# Substitutions in a nanobody directed at a DUF4911 protein

The target is a DUF4911 domain-containing protein from Anaerosporomusa subterranea. Its site is largely helical, with neighboring loops, and mixes hydrophobic and charged side chains. The binder is a 112-residue nanobody. All structures and binding outcomes here are computed predictions, not measurements.

Target sequence: MNNPAAVYIQVAPADITFICKIMEGYEHLGVVTTLDRSKGLLAIRATPDTRQEVLSIVTNLPVPYLLVDGAE

Starting nanobody: EVQLVESGGGLVQAGGSLRLSCVASGISSGLYVTAWYRQPPGNERDWVATIASDLTRYADSVKGRFTVSRDNAKNTLYLQMNSLEPEDTATYYCWDLPNKIWGQGTLVTVSS

Here is the predicted structure of the unmutated complex.
Amino acid sequence: MNNPAAVYIQVAPADITFICKIMEGYEHLGVVTTLDRSKGLLAIRATPDTRQEVLSIVTNLPVPYLLVDGAE
Amino acid sequence: EVQLVESGGGLVQAGGSLRLSCVASGISSGLYVTAWYRQPPGNERDWVATIASDLTRYADSVKGRFTVSRDNAKNTLYLQMNSLEPEDTATYYCWDLPNKIWGQGTLVTVSS
């Protein structure tokens, strides 16, 4: 079951932990779930109220990323 | 209130080294997710490095020459710059990602 507010990204597998550490720095934002470690597929938890802030953080990531349309 | 103050900039000859400091005040959690940026004269601000907890990432142009470290006891982030080139001439800024705060910058000039 997808969270419609969640932000899904794909990154290099080697960058997964780095993304998790970045999101840990933001209180009440960006709980990260690894959906597919080998593909670097991550779900960043958000609510309708926080989604735009999460997108702003993602679009300014210092590593290559791809926004994707959902889980799997 | 949160403040970041950079220091350690100056004039150095090509091939030389310099260590920049970014001292934080008003941040209870320390400098957990922090970045270095630089702005060359007449150009846009460029990303240099980001530290998140104990992990770092660097721009390709500085890999192997620049190293970020943190001293939690002093709430200070360091940028060790080695093998400096004239192209490294810029004002260097630290940026605290969660608080969205820039420092005032410190100028580094690398002479050929």

Numbering runs sequentially along each chain, without an antibody scheme. Each step modifies the baseline, the best design so far, which changes only when a variant outranks it.

## The three CDR loops

Step 1 is T56Y/P98W. The binder's Thr56 (CDR2) grazes target Phe18, and its Pro98 (CDR3) rests against target Gly25 and Tyr26. With this pair, the modelled complex seems far more loosely bound. No reliable pose emerges; either aromatic side chain may be too bulky.

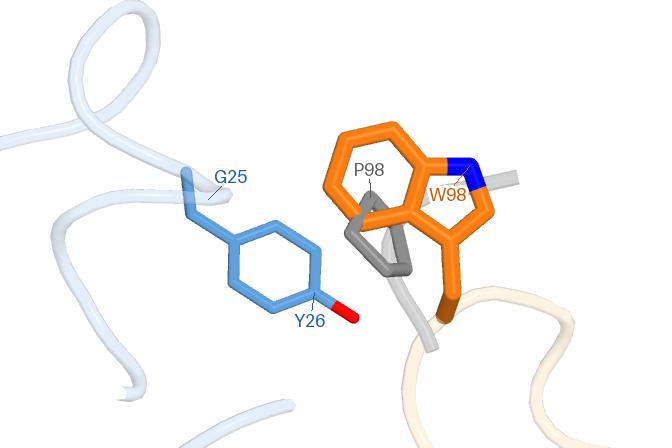
P98W beside target Gly25 and Tyr26, with the old side chain gray, the new one orange and target residues blue. Only one of the repeated predictions is pictured each time, with dashes for its possible hydrogen bonds; a bond that most other predictions lack is treated as absent in the text.

Step 2, L55M/R57P, alters CDR2. Leu55 contacts target Thr17 and Phe18. Arg57 forms a salt bridge with target Asp15, hydrogen-bonds to the Ala14 backbone and lies against Phe18 and Val63. This binder is predicted to stick far worse than the baseline. Its placement is uncertain. Proline cannot supply arginine's polar interactions, though methionine may share the blame.

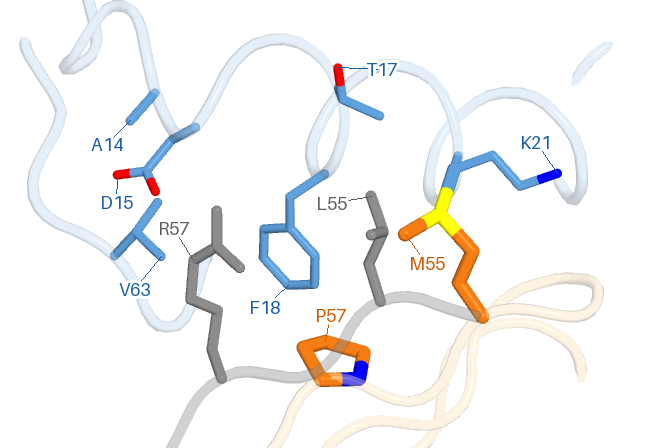
L55M/R57P near target Ala14, Asp15, Thr17 and Phe18.

Step 3 is Y32H/L97V. Tyr32 (CDR1) hydrogen-bonds to target Glu24 and packs against it and Gly25, while Leu97 (CDR3) brushes target Tyr26. The pair produces much weaker predicted binding. No dependable pose results, and shortening either side chain could be responsible.

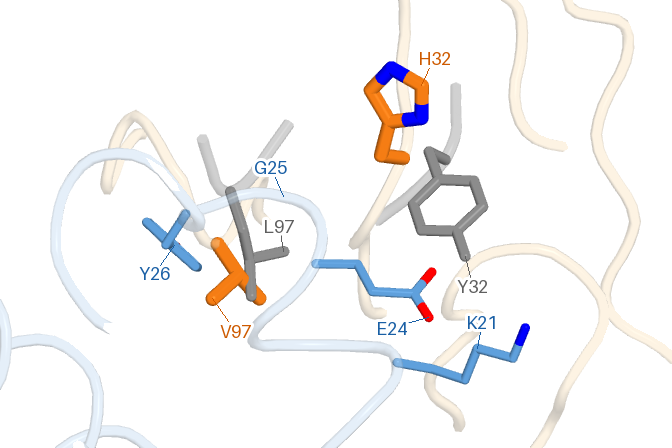
Y32H/L97V near target Glu24, Gly25 and Tyr26.

Step 4, T56V, replaces the threonine that grazes target Phe18. When it is applied, binding is expected to strengthen. Val56 also touches Phe18 only lightly, so contacts do not explain the gain; exchanging a hydroxyl for a methyl may steady the binder's local structure. T56V enters the baseline.

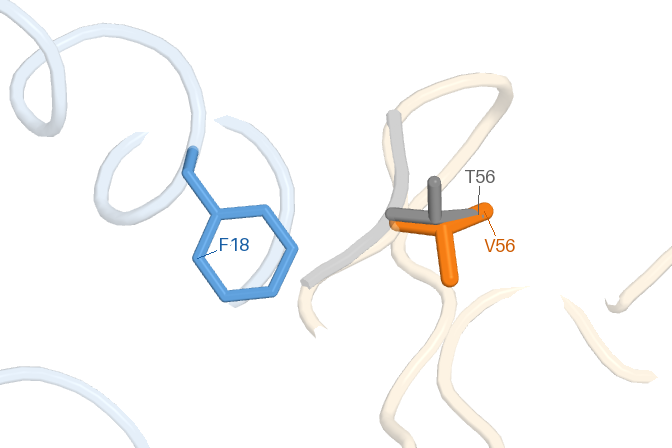
T56V beside target Phe18.

Step 5, V33K, changes a CDR1 valine that sits against target Ile22. In this variant, the computed association is far weaker than in the baseline. No credible pose is found, plausibly because a long, charged side chain suits this hydrophobic contact poorly.

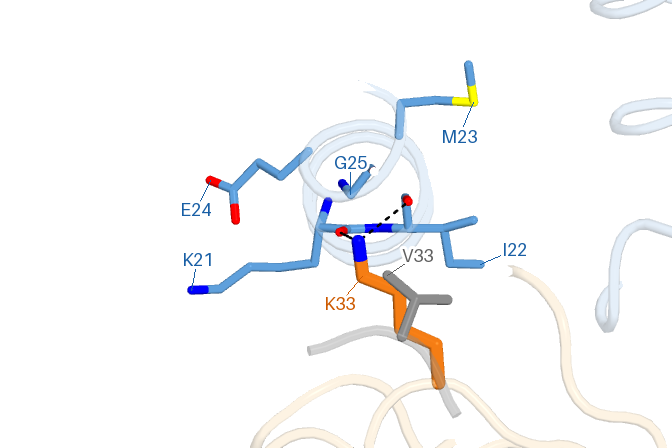
V33K near target Lys21, Ile22 and Glu24.

Step 6 is K100H, in CDR3, where Lys100 makes marginal contact with target Glu53. The predicted effect on binding is strongly negative. The complex has no trustworthy pose. Histidine is mostly neutral and may forfeit attraction to the glutamate, but so faint a contact hardly explains the drop.

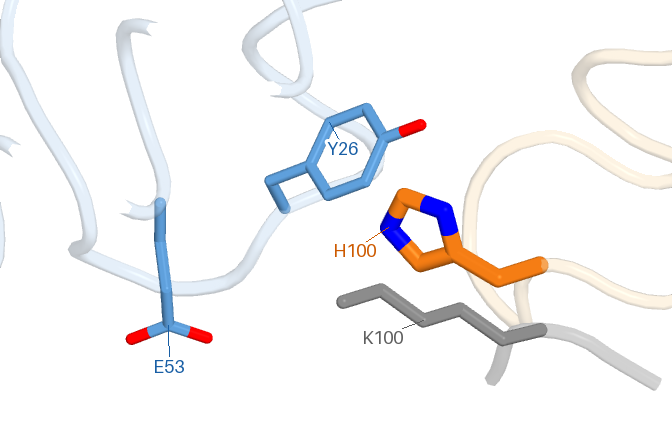
K100H with target Tyr26 and Glu53.

Step 7, A52F, enlarges a CDR2 alanine nestled among target Phe18, Lys21 and Ile22. The modelled complex seems much more loosely bound. Its arrangement is unresolved, and a pocket that fits a methyl group probably cannot hold a phenyl ring.

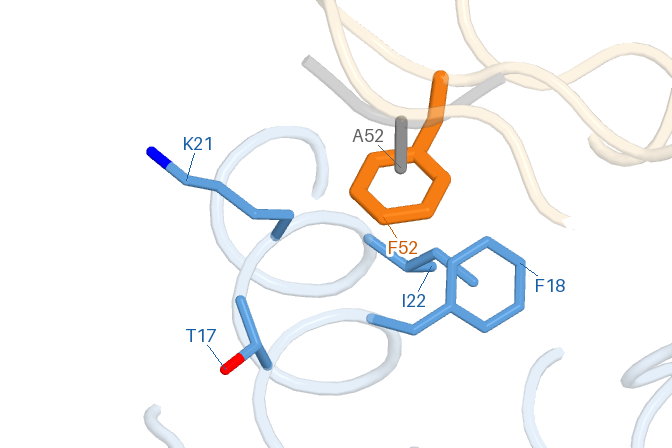
A52F among target Phe18, Lys21 and Ile22.

## Contacts around target Glu24 and Gly25

Step 8, Y32E/L55I, replaces the binder's tyrosine at target Glu24 and Gly25 and its leucine at Thr17 and Phe18. This binder is predicted to stick worse than the baseline. Ile55 keeps leucine's partners, but Glu32 makes no stable contact, and Pro98 loses target Gly25. Losing the ring and bringing negative charge toward Glu24 is a plausible cause, though neither substitution is tested alone.

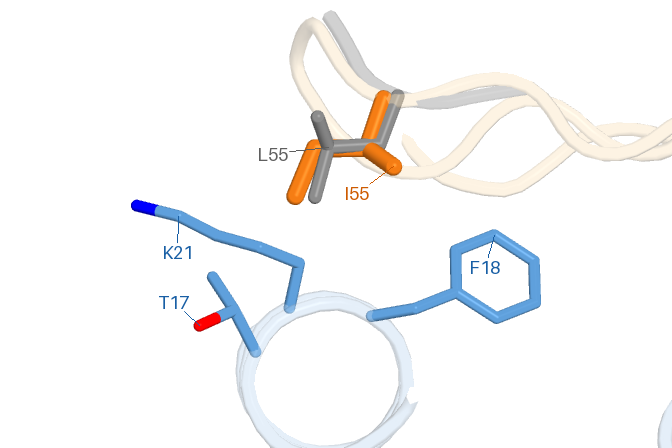
L55I near target Thr17, Phe18 and Lys21.

Step 9, P98G, removes the proline ring lying against target Gly25 and Tyr26. It produces far weaker computed binding. No convincing pose remains. Proline probably provides both a compact packing surface and loop rigidity, and glycine offers neither.

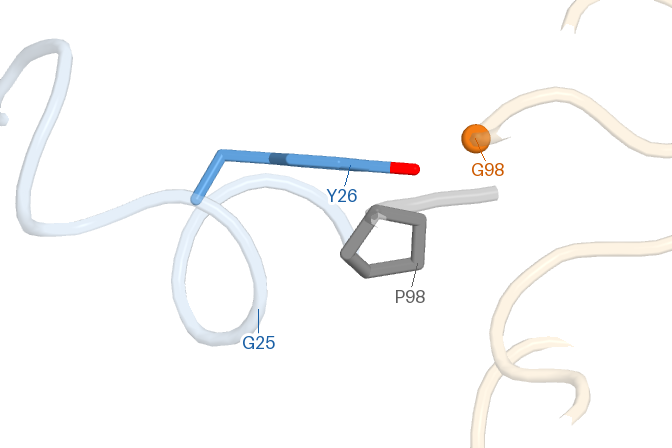
P98G beside target Gly25 and Tyr26.

Step 10 is Y32F/V33T, changing the CDR1 residues that meet target Glu24 and Gly25 (Tyr32) and Ile22 (Val33). When both are applied, binding is expected to weaken. Phe32 retains the packing but lacks the hydrogen bond, and the more polar Thr33 only skims target Lys21, Ile22 and Gly25. Either loss could matter.

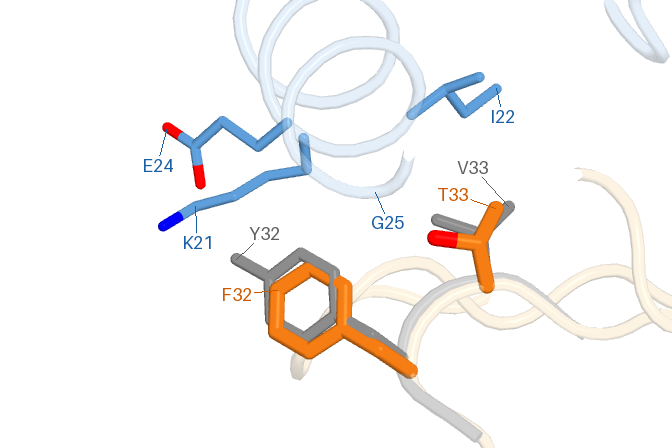
Y32F/V33T near target Lys21, Ile22, Glu24 and Gly25.

Step 11 is S53Y/D54E, in CDR2. Ser53 touches target Lys21, while Asp54 has no persistent partner. In this variant, the predicted association is stronger than in the baseline. Tyr53 spreads across target Lys21, Glu24 and Gly25, and the longer Glu54 reaches Lys21 to form a salt bridge. The binder's Tyr32 loses its hydrogen bond and packing at Glu24 and Gly25, which the new contacts apparently outweigh. Both substitutions join the baseline, with their individual shares unknown.

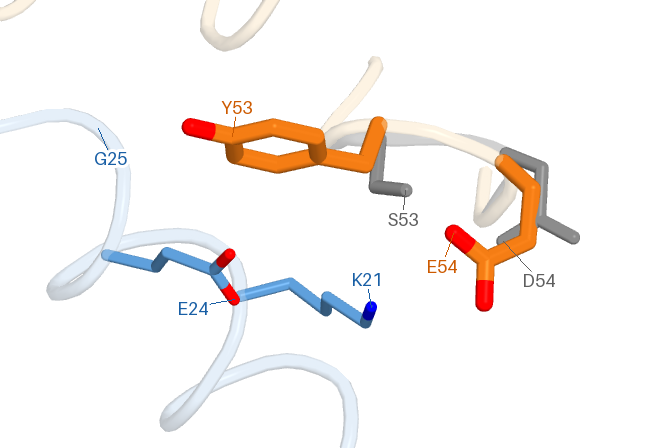
S53Y/D54E with target Lys21, Glu24 and Gly25.

## CDR2 along the helix, and CDR3 at Tyr26

Step 12 is V56T/L97F. Val56 grazes target Phe18, and Leu97 now makes a backbone hydrogen bond with target Tyr26. The computed effect on binding is strongly negative. No pose is well supported. The reversal at 56 may surrender the earlier gain, and the larger Phe97 may displace CDR3.

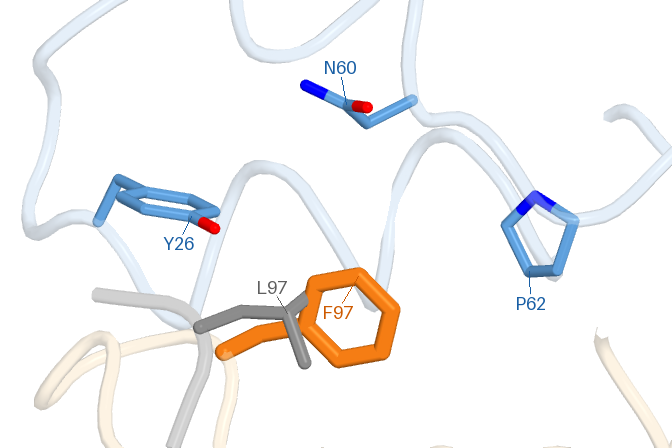
L97F near target Tyr26, Asn60 and Pro62.

Step 13, Y53D/L55A, replaces the tyrosine covering target Lys21, Glu24 and Gly25 and the leucine on Thr17 and Phe18. The modelled complex seems far more loosely bound. The binder has no clear placement. Both substitutions remove packing surface, and aspartate may also repel Glu24.

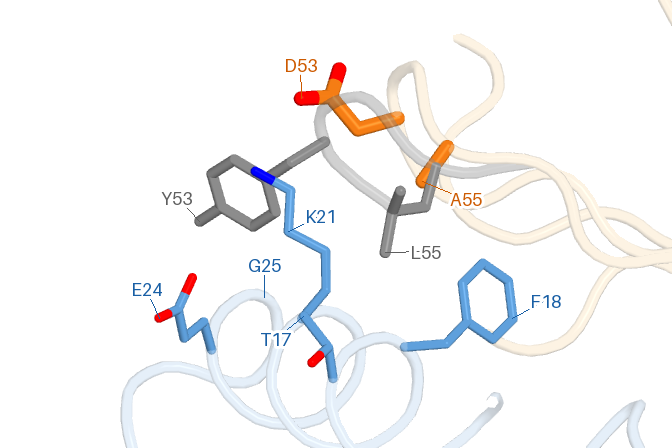
Y53D/L55A near target Thr17, Phe18, Lys21 and Glu24.

Step 14, Y53W/L55F, enlarges the same residues, which together span the target helix from Thr17 to Gly25. This binder is predicted to stick worse than the baseline. Trp53 hydrogen-bonds to the target's Lys21 backbone and packs against Lys21 and Glu24, but not Gly25. Phe55 adds Lys21 to leucine's partners, while Glu54 loses its salt bridge. The larger rings may crowd the lysine away from the glutamate.

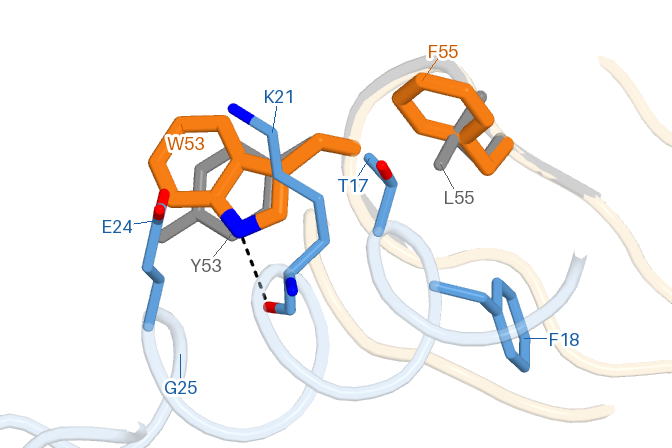
Y53W/L55F near target Thr17, Phe18, Lys21 and Glu24.

Step 15 is Y53W/R57W. Tyr53 covers target Lys21, Glu24 and Gly25, while Arg57 engages Ala14, Asp15, Phe18 and Val63. The pair produces much weaker predicted binding. No reliable pose emerges. Because Trp53 still allows one in step 14, suspicion falls on losing the arginine and its salt bridge.

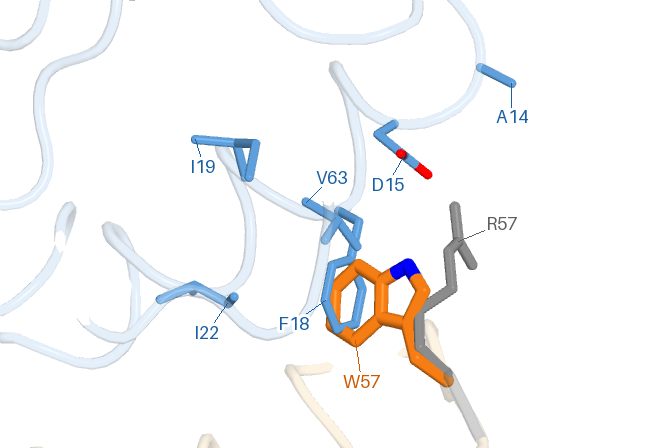
R57W near target Ala14, Asp15, Phe18 and Val63, with the variant laid onto the earlier design's pose.

Step 16, A52V/V56F, changes the alanine enclosed by target Phe18, Lys21 and Ile22 and the valine at the edge of Phe18. When both are applied, binding is expected to weaken sharply. The pose is undetermined. Crowding at 52 would agree with step 7, but an aromatic at 56 also accompanies the loss in step 1.

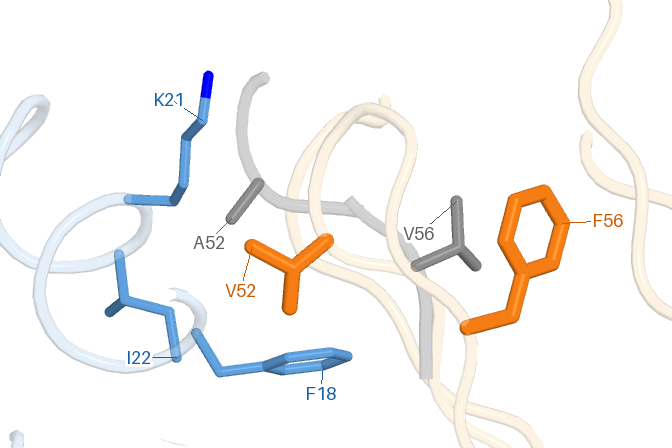
A52V/V56F near target Phe18, Lys21 and Ile22.

Step 17 is Y53E/P98R. Both original residues touch target Gly25, with Tyr53 also on Lys21 and Glu24, and Pro98 on Tyr26. In this variant, the computed association is far weaker than in the baseline. No dependable pose results, perhaps because flexible, charged side chains replace two packing rings.

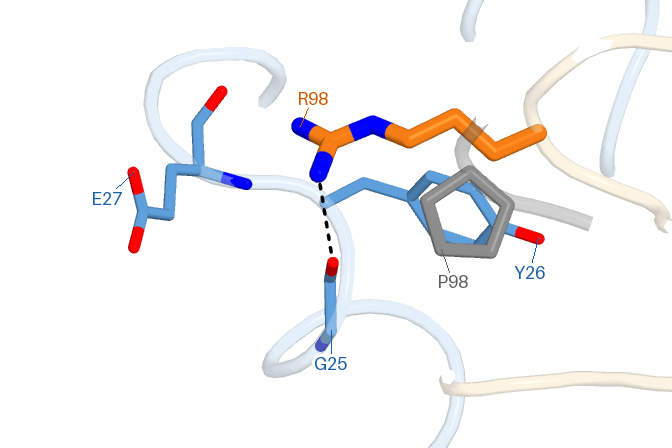
P98R near target Gly25, Tyr26 and Glu27.

Step 18 applies Y53E alone, removing the ring from target Lys21, Glu24 and Gly25. The predicted effect on binding is strongly negative. The binder's new glutamate packs against Lys21 and forms a salt bridge with it, but loses Gly25 and lies near the like-charged Glu24. Repulsion and lost packing probably outweigh the bridge, and this substitution could suffice to explain the drop in step 17.

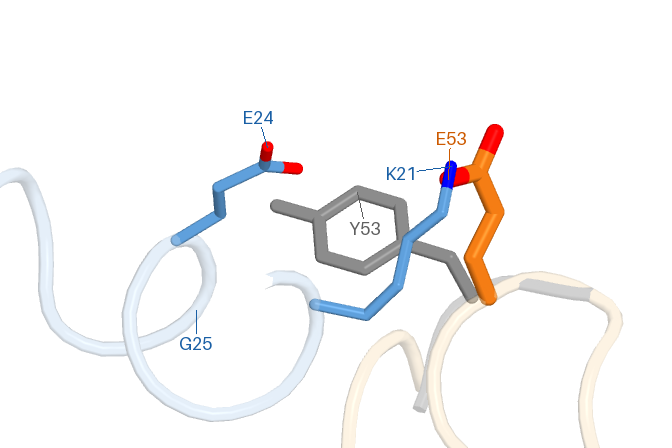
Y53E with target Lys21, Glu24 and Gly25.

Step 19 is T50F/Y53S. Thr50 (CDR2) contacts target Phe18 and Pro62, and Tyr53 covers Lys21, Glu24 and Gly25. The modelled complex seems far more loosely bound. No credible pose is found. Serine gives up the ring's packing but permits a pose in the starting design, so crowding by Phe50 may contribute.

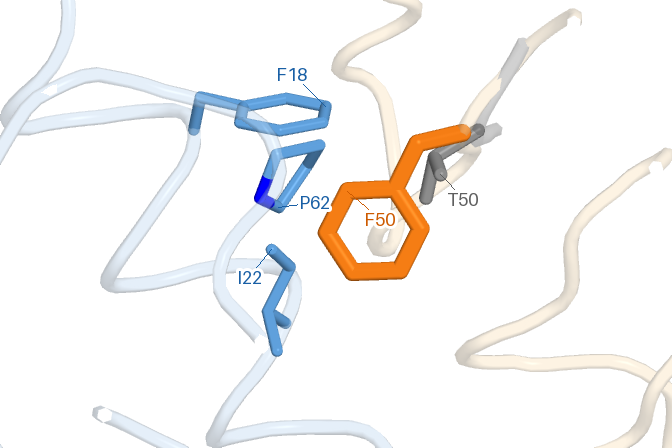
T50F near target Phe18, Ile22 and Pro62, with the variant laid onto the earlier design's pose.

## The interface as a whole

The best design comes from step 11 and carries S53Y/D54E/T56V. It is predicted to bind far better than the starting nanobody, with moderate confidence in the modelled interface.

Final sequence: EVQLVESGGGLVQAGGSLRLSCVASGISSGLYVTAWYRQPPGNERDWVATIAYELVRYADSVKGRFTVSRDNAKNTLYLQMNSLEPEDTATYYCWDLPNKIWGQGTLVTVSS

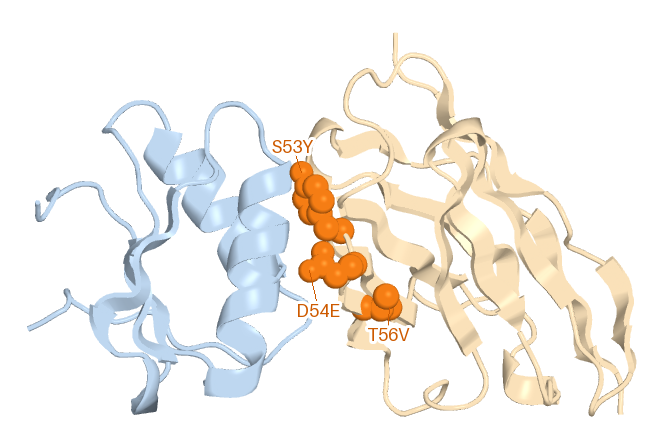
The final complex, with the target pale blue, the binder pale orange and side chains that differ from the start as orange spheres.

The predictions favor an interface carried mainly by CDR2. Around target Phe18 and Ile22, they favor small or aliphatic binder residues: Val33, Thr50, Ala52 and Leu55, with Val56 just outside the main contact. They favor Tyr53 lying across target Lys21, Glu24 and Gly25, and complementary charges on either side, Glu54 for target Lys21 and Arg57 for target Asp15. In CDR3, the binder's Pro98 and the Leu97 backbone hold target Tyr26, and Lys100 appears worth keeping despite its faint contact. Framework Trp47 rests on target Pro62 but is untested.

Single substitutions argue against lysine at binder position 33, a large ring at 52, glutamate at 53, glycine at 98 and histidine at 100. Paired substitutions suggest, less firmly, avoiding added bulk at 50, 55, 56, 97 and 98, and any loss of Arg57.